# Designing a minibinder for the S1 domain of Csl4

The site on the S1 motif domain of Csl4, an exosome complex component from Archaeoglobus fulgidus, mixes nonpolar strand residues with charged side chains and polar loops. A binder has to cover the greasy surface without leaving the neighboring polar groups cut off from water and short of partners. Every structure here is modeled, so each effect on binding is a prediction, not a measurement.

Target sequence: GDVVLGRVVDLRNSIALIEVSSKKGENRGPSNRGIGILHVSNVDEGYVKEISEAVGYLDILKARVIGDNLRLSTKEEEMG

Starting 66-residue minibinder: GPSLVQVDVDLDRIERMSDEELREFVRRQMAAHEGAHFRFRLVSSPGARAAADRFWEAAVAWFRAN

The two are predicted to dock like this:
Amino acid sequence: GDVVLGRVVDLRNSIALIEVSSKKGENRGPSNRGIGILHVSNVDEGYVKEISEAVGYLDILKARVIGDNLRLSTKEEEMG
Amino acid sequence: GPSLVQVDVDLDRIERMSDEELREFVRRQMAAHEGAHFRFRLVSSPGARAAADRFWEAAVAWFRAN
């Protein structure tokens, strides 16, 4: 569930590697940052063939953490 | 529901902003897209990596403070 701000630092065929900022509300400190993974299946509700169709190098994204190891999603979140 | 919202950000414009102008630009963009997933697509001329880094740091600073 956490919402993070990230920046695309590498693009592969099916994944983007995302530099993740600290959590919202945290001032600067030792890195809570890590490299997250945005898989093409988690970028949009519809089918996306390659991750580069949805995001580009150095793009800045608001995303949710959906699993361990900073697995990310930019899909629409259900209310409630 | 809404799909990923794309906003093109011209890095040449970012390069010319003062720190205060950059913070205000970031604030306005974040407020405009508060309820959406968004993508800031960075449009650059050659050699604009410093502007991209500067924009990123401003966005992170806003995010940490809000």
């Amino acid at each position: 569930g956490d919402v993070v701000l990230g920046r695309v630092v590498d693009l592969r065929n099916s994944i983007a590697l995302i530099e993740v900022s600290s959590k919202k509300g945290e001032n600067r400190g030792p890195s809570n940052r890590g490299i997250g993974i945005l898989h093409v299946s988690n970028v949009d509700e519809g089918y996306v063939k390659e991750i580069s169709e949805a995001v580009g190098y150095l793009d800045i994204l608001k995303a949710r953490v959906i699993g361990d190891n900073l697995r990310l999603s930019t899909k629409e979140e259900e209310m409630g | 529901g809404p799909s990923l919202v794309q906003v093109d950000v011209d890095l040449d414009r970012i390069e010319r902003m003062s720190d205060e102008e950059l913070r205000e630009f970031v604030r306005r963009q974040m407020a405009a897209h508060e309820g959406a997933h968004f993508r800031f697509r960075l449009v650059s001329s050659p050699g604009a990596r410093a502007a991209a880094d500067r924009f990123w740091e401003a966005a992170v600073a806003w995010f940490r403070a809000n």

Each variant is made from, and compared with, the best design so far, called the parent. Substitutions are always in the binder, and target residues are identified as such.

## 1. P2R+S3P+E34P

All three positions lie in loops. P2 grazes target E76, S3 grazes target D44, and the backbone of E34 hydrogen-bonds to target K62.

The variant ranks slightly better and becomes the parent. R2 still only brushes target E76, P3 has no lasting contact, and P34 keeps the backbone bond. Nearby, binder H37 gains a hydrogen bond to target D59, and binder F38 pairs its backbone with target I60 while losing other contacts. The prolines may stiffen the loops, but no substitution can be credited alone.

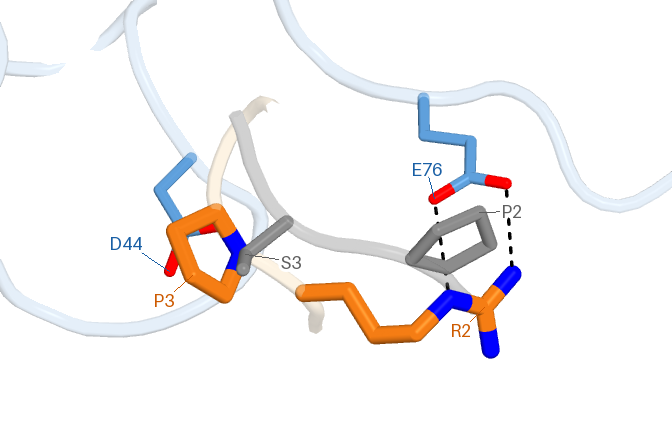
P2R and S3P near target D44 and E76, with the old binder laid onto the new pose (old side chains gray, new ones orange, target residues blue). Throughout, dashed lines are the polar contacts of just the one model drawn; the text goes by what most predictions agree on, which may be fewer bonds.

## 2. R49G+F55N

In helix 3, R49 hydrogen-bonds to target Y57 and rests on target L58, close to the like charge of target R7. F55 lies against target I60.

Predicted binding is far weaker, and the parent stays. The pose shifts, G49 makes no stable contact, and N55 hardly reaches target I60. Stripping cover from this nonpolar patch probably hurts, and glycine may also destabilize the helix.

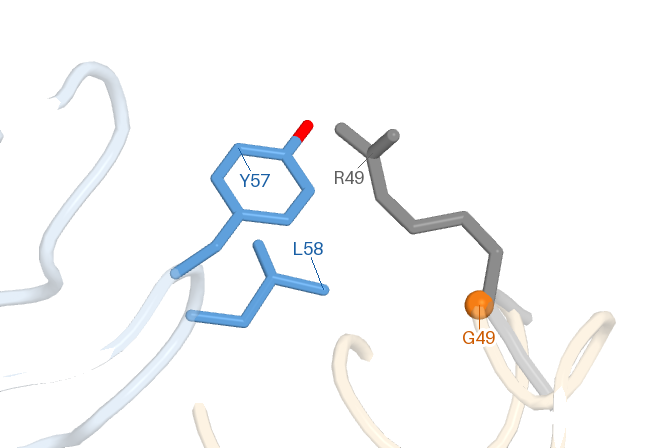
R49G beside target Y57 and L58.

## 3. F63W+R64E

Late in helix 3, F63 contacts target V4, L5, S22 and K23, while R64 hydrogen-bonds to target S21.

The ranking is about the same, so neither substitution is kept. W63 spreads to target V3, K24 and K62 and bonds to the backbone of target S22, which also becomes the hydrogen-bond partner of E64. The site seems to have room for a larger ring, though the pair brings no net gain.

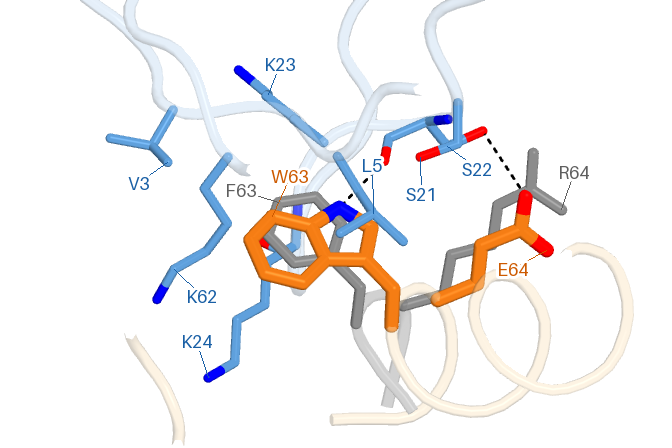
F63W and R64E with target V3, L5, S21 to K24 and K62.

## 4. A31G+S44T+V60L

A31 in helix 2 and S44 in a loop make no persistent contact. V60, in helix 3, sits against target S21.

This variant ranks worse and is dropped. L60 meets target L5 instead, the pose moves, and binder H37 loses target D59. Leucine may be too bulky here, although a helix-weakening glycine at 31 could also be responsible.

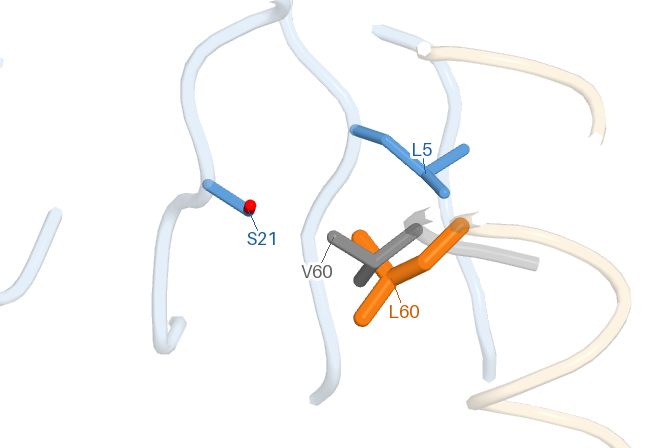
V60L with target L5 and S21.

## 5. H37V

H37, in strand 2, hydrogen-bonds to target D59 and lies against target D59 and L61.

Predicted binding is essentially unchanged, and the parent keeps histidine. V37 contacts target T74 and K75, and the backbone of binder F38 switches partners from target I60 to K62. The strand apparently has another, comparable way to sit, which would make the histidine's bond dispensable.

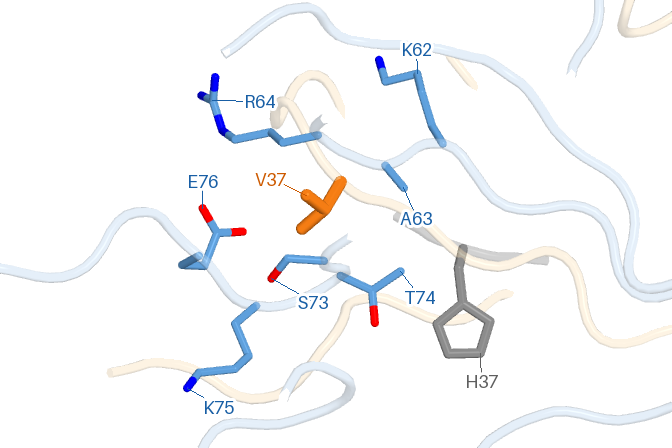
H37V with target K62 to R64 and S73 to E76, the old binder laid onto the new pose.

## 6. R49F

R49 offers a hydrogen bond to target Y57 and nonpolar contact to target L58, but places its positive charge near target R7.

The substitution ranks worse and is not kept. F49 still touches target L58, but the hydrogen bond is gone and the pose shifts. Arginine's polar tip therefore seems worth more than relief from the nearby like charge.

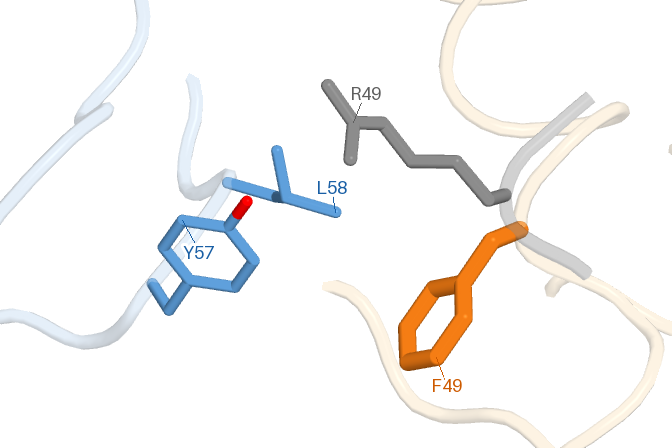
R49F beside target Y57 and L58.

## 7. R39F+V60L+F63Q

R39, in strand 2, forms a salt bridge with target D59 and bonds to the backbone of target A54. V60 touches target S21, and F63 covers target V4, L5, S22 and K23.

Weaker predicted binding leaves the parent in place. In a shifted pose, F39 lies on target V55, D59 and L61 without arginine's polar bonds. L60 makes only glancing contacts, and Q63 hydrogen-bonds to target S21 but leaves target V4. Losing the salt bridge or the ring at 63 could explain the result, as could V60L, which variant 4 shares.

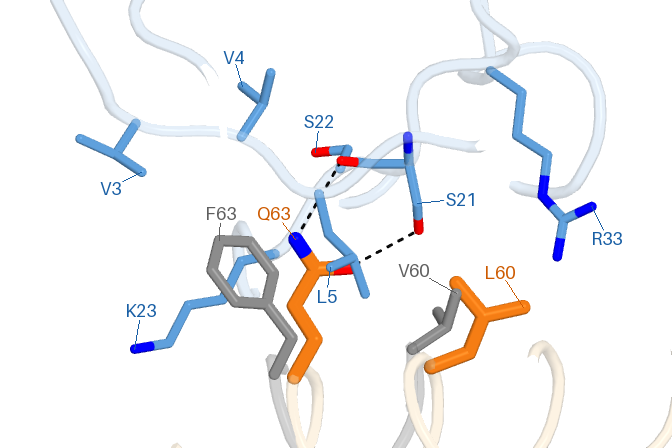
F63Q and V60L with target V3 to L5, S21 to K23 and R33.

## 8. P34W+R39Y+D53L

The backbone of P34 bonds to target K62. R39 pairs with target D59, and D53 in helix 3 pairs with target R7.

The combination ranks worse and is discarded. W34 only skims target V3 and K62, Y39 skims target D59, and L53 finds no regular partner. The lost salt bridges are a likely cause, since neither replacement can complement the target's charge.

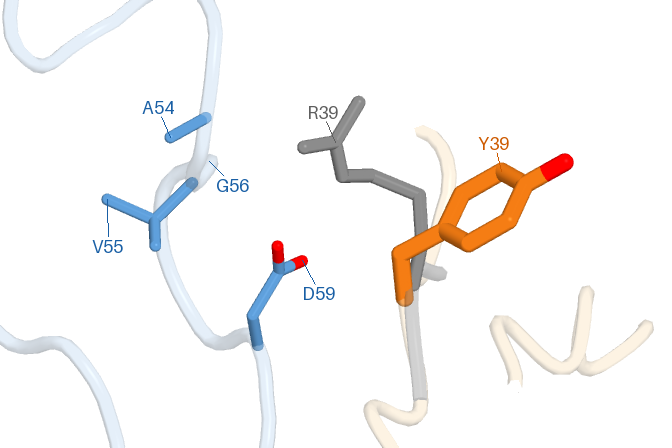
R39Y near target A54, V55, G56 and D59.

## 9. P3K+P34E+W56K

P3 has no lasting contact, and P34 bonds through its backbone to target K62. W56, in helix 3, spans target L5, G6, R7, E19, S21 and I60.

Predicted binding is weaker, so the parent stands. The pose changes, with K3 touching target M79 and E34 keeping the backbone bond. K56 forms a salt bridge with target E19 and still touches target R7 and I60. Its smaller footprint and its positive charge beside target R7 may outweigh the new bridge.

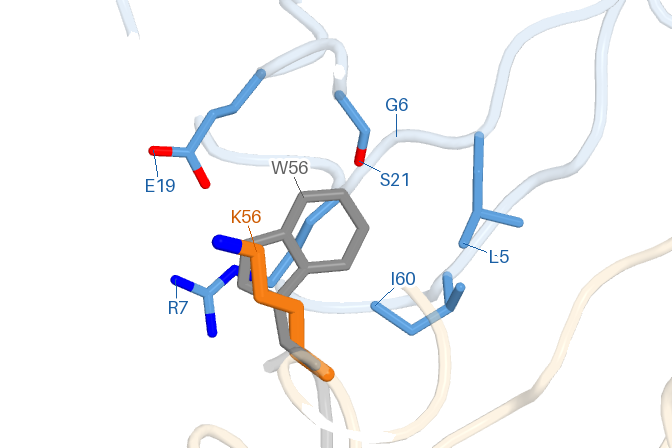
W56K among target L5, G6, R7, E19, S21 and I60.

## 10. F63Y

The ring of F63 rests against target V4, L5, S22 and K23.

Tyrosine ranks slightly better and is carried forward. Y63 keeps those contacts, reaches target K62 and hydrogen-bonds to the backbone of target V3. The small gain plausibly comes from adding a hydroxyl while preserving the aromatic fit.

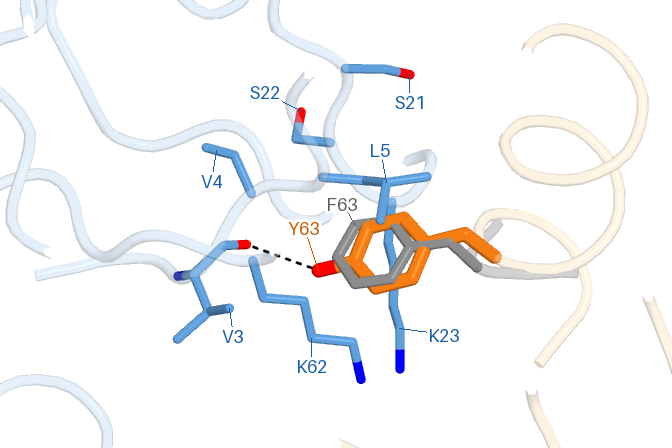
F63Y with target V3 to L5, S21 to K23 and K62.

## 11. E21Q+Y63F

Binder E21, in helix 2, has no regular target partner. Y63 bonds to the backbone of target V3 and covers the patch around target V4 and L5.

The ranking hardly moves, and the parent retains Y63. F63 loses the hydrogen bond but contacts target V3, V4, L5 and K62. This suggests the hydroxyl is worth little, unless E21Q offsets its loss.

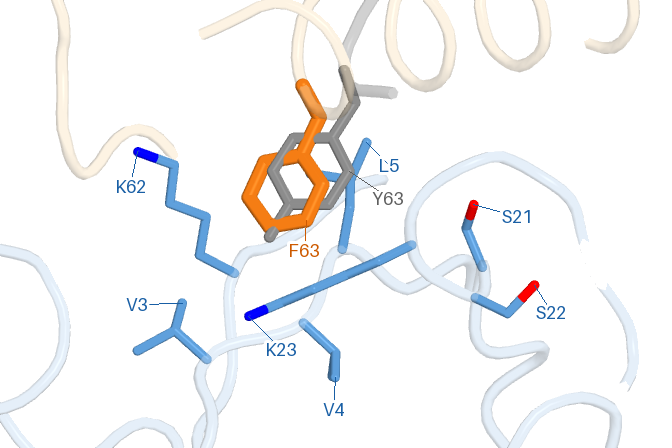
Y63F with target V3 to L5, S21 to K23 and K62.

## 12. D53S+W56N

These residues sit about a helical turn apart. D53 forms a salt bridge with target R7, and W56 covers that same residue along with target L5, G6, E19, S21 and I60.

The variant ranks far worse and is rejected. Its placement on the target is too uncertain for new contacts to be read. Removing a charge pair and a broad ring together probably leaves this part of the helix with little grip.

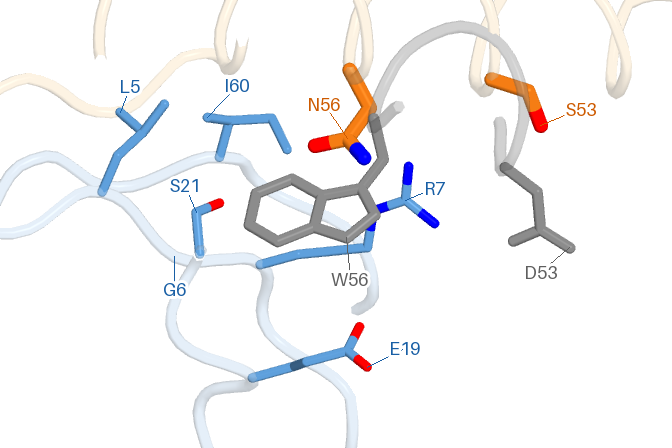
W56N and D53S with target L5, G6, R7, E19, S21 and I60.

## 13. R41G+R64Q

Loop residue R41 makes no sustained contact, while R64 hydrogen-bonds to target S21.

Predicted binding is stronger, and both substitutions enter the parent. G41 also lacks a partner, and Q64 only brushes target S22 and G25. Binder Y63 gains contact with target K24, while binder R39 loses its bond to target A54. These contacts do not explain the improvement.

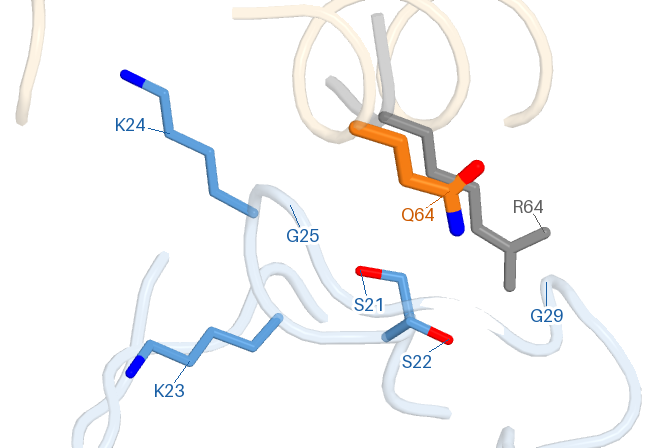
R64Q near target S21 to G25 and G29.

## 14. H37I+W56Q

In this parent, H37 touches target V55 and hydrogen-bonds to target D59. W56 covers target L5, G6, R7, E19 and I60.

The variant ranks about level with the parent and is not adopted. I37 lies against target V55, D59 and L61, while Q56 keeps only target R7 and I60. The pose shifts, and the binder's N-terminus gains contacts with target D44, E77 and E78. These or I37 may compensate for the missing ring, so tryptophan at 56 does not appear indispensable.

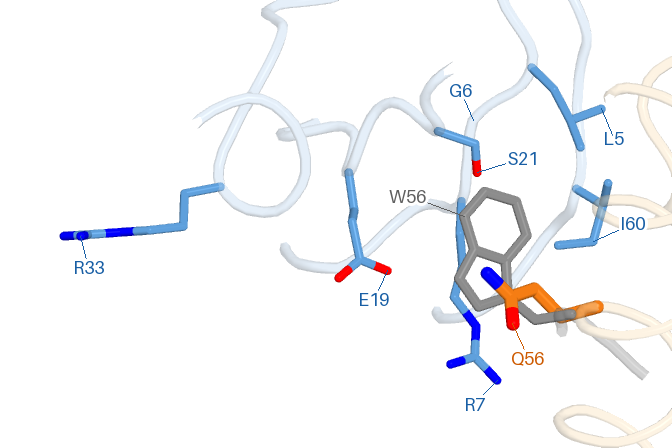
W56Q among target L5 to R7, E19, S21, R33 and I60.

## 15. A58V+A59S+W62Y

In helix 3, A58 and W62 have no consistent target contact, and A59 grazes target L5.

There is no appreciable change in predicted binding, and the parent remains. V58 and Y62 stay unengaged, while S59 lightly touches target L5 and I60. These positions probably tolerate the changes because they contribute little to the interface.

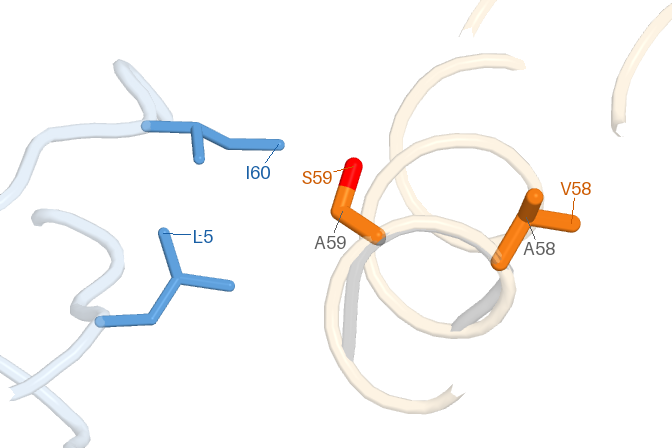
A59S and A58V near target L5 and I60.

## The final design

The best design is variant 13, which carries P2R+S3P+E34P+R41G+F63Y+R64Q. It ranks far better than the starting design, and its interface is predicted with moderate confidence.

Final sequence: GRPLVQVDVDLDRIERMSDEELREFVRRQMAAHPGAHFRFGLVSSPGARAAADRFWEAAVAWYQAN

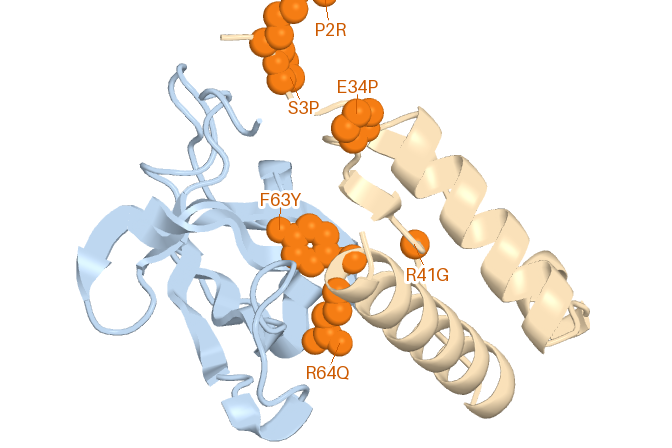
The final complex, with the target pale blue, the binder pale orange and side chains that differ from the start as orange spheres.

## What the target wants

The predictions favor a strand and a helix that together cover the target's nonpolar residues and answer the charges around them. Binder F38 pairs its backbone with target I60, while binder F40, V43 and F55 supply hydrophobic cover across target L58 and I60. An aromatic ring at binder position 63 suits target V4 and L5, with tyrosine at most slightly ahead. Binder W56 gives broad coverage: variants with lysine or asparagine there rank worse, although glutamine is tolerated alongside H37I.

Among the polar contacts, arginine at binder position 49, bonding to target Y57, has the most direct support. The predictions also favor keeping binder R39 opposite target D59, binder D53 opposite target R7, and a compact valine at binder position 60, though these are changed only in combination with other substitutions.

The changes to avoid are replacing those charged residues with uncharged ones, losing the cover from binder positions 49 and 55 or 53 and 56 together, and possibly enlarging binder position 60. Binder positions 37, 58, 59 and 62 appear more forgiving.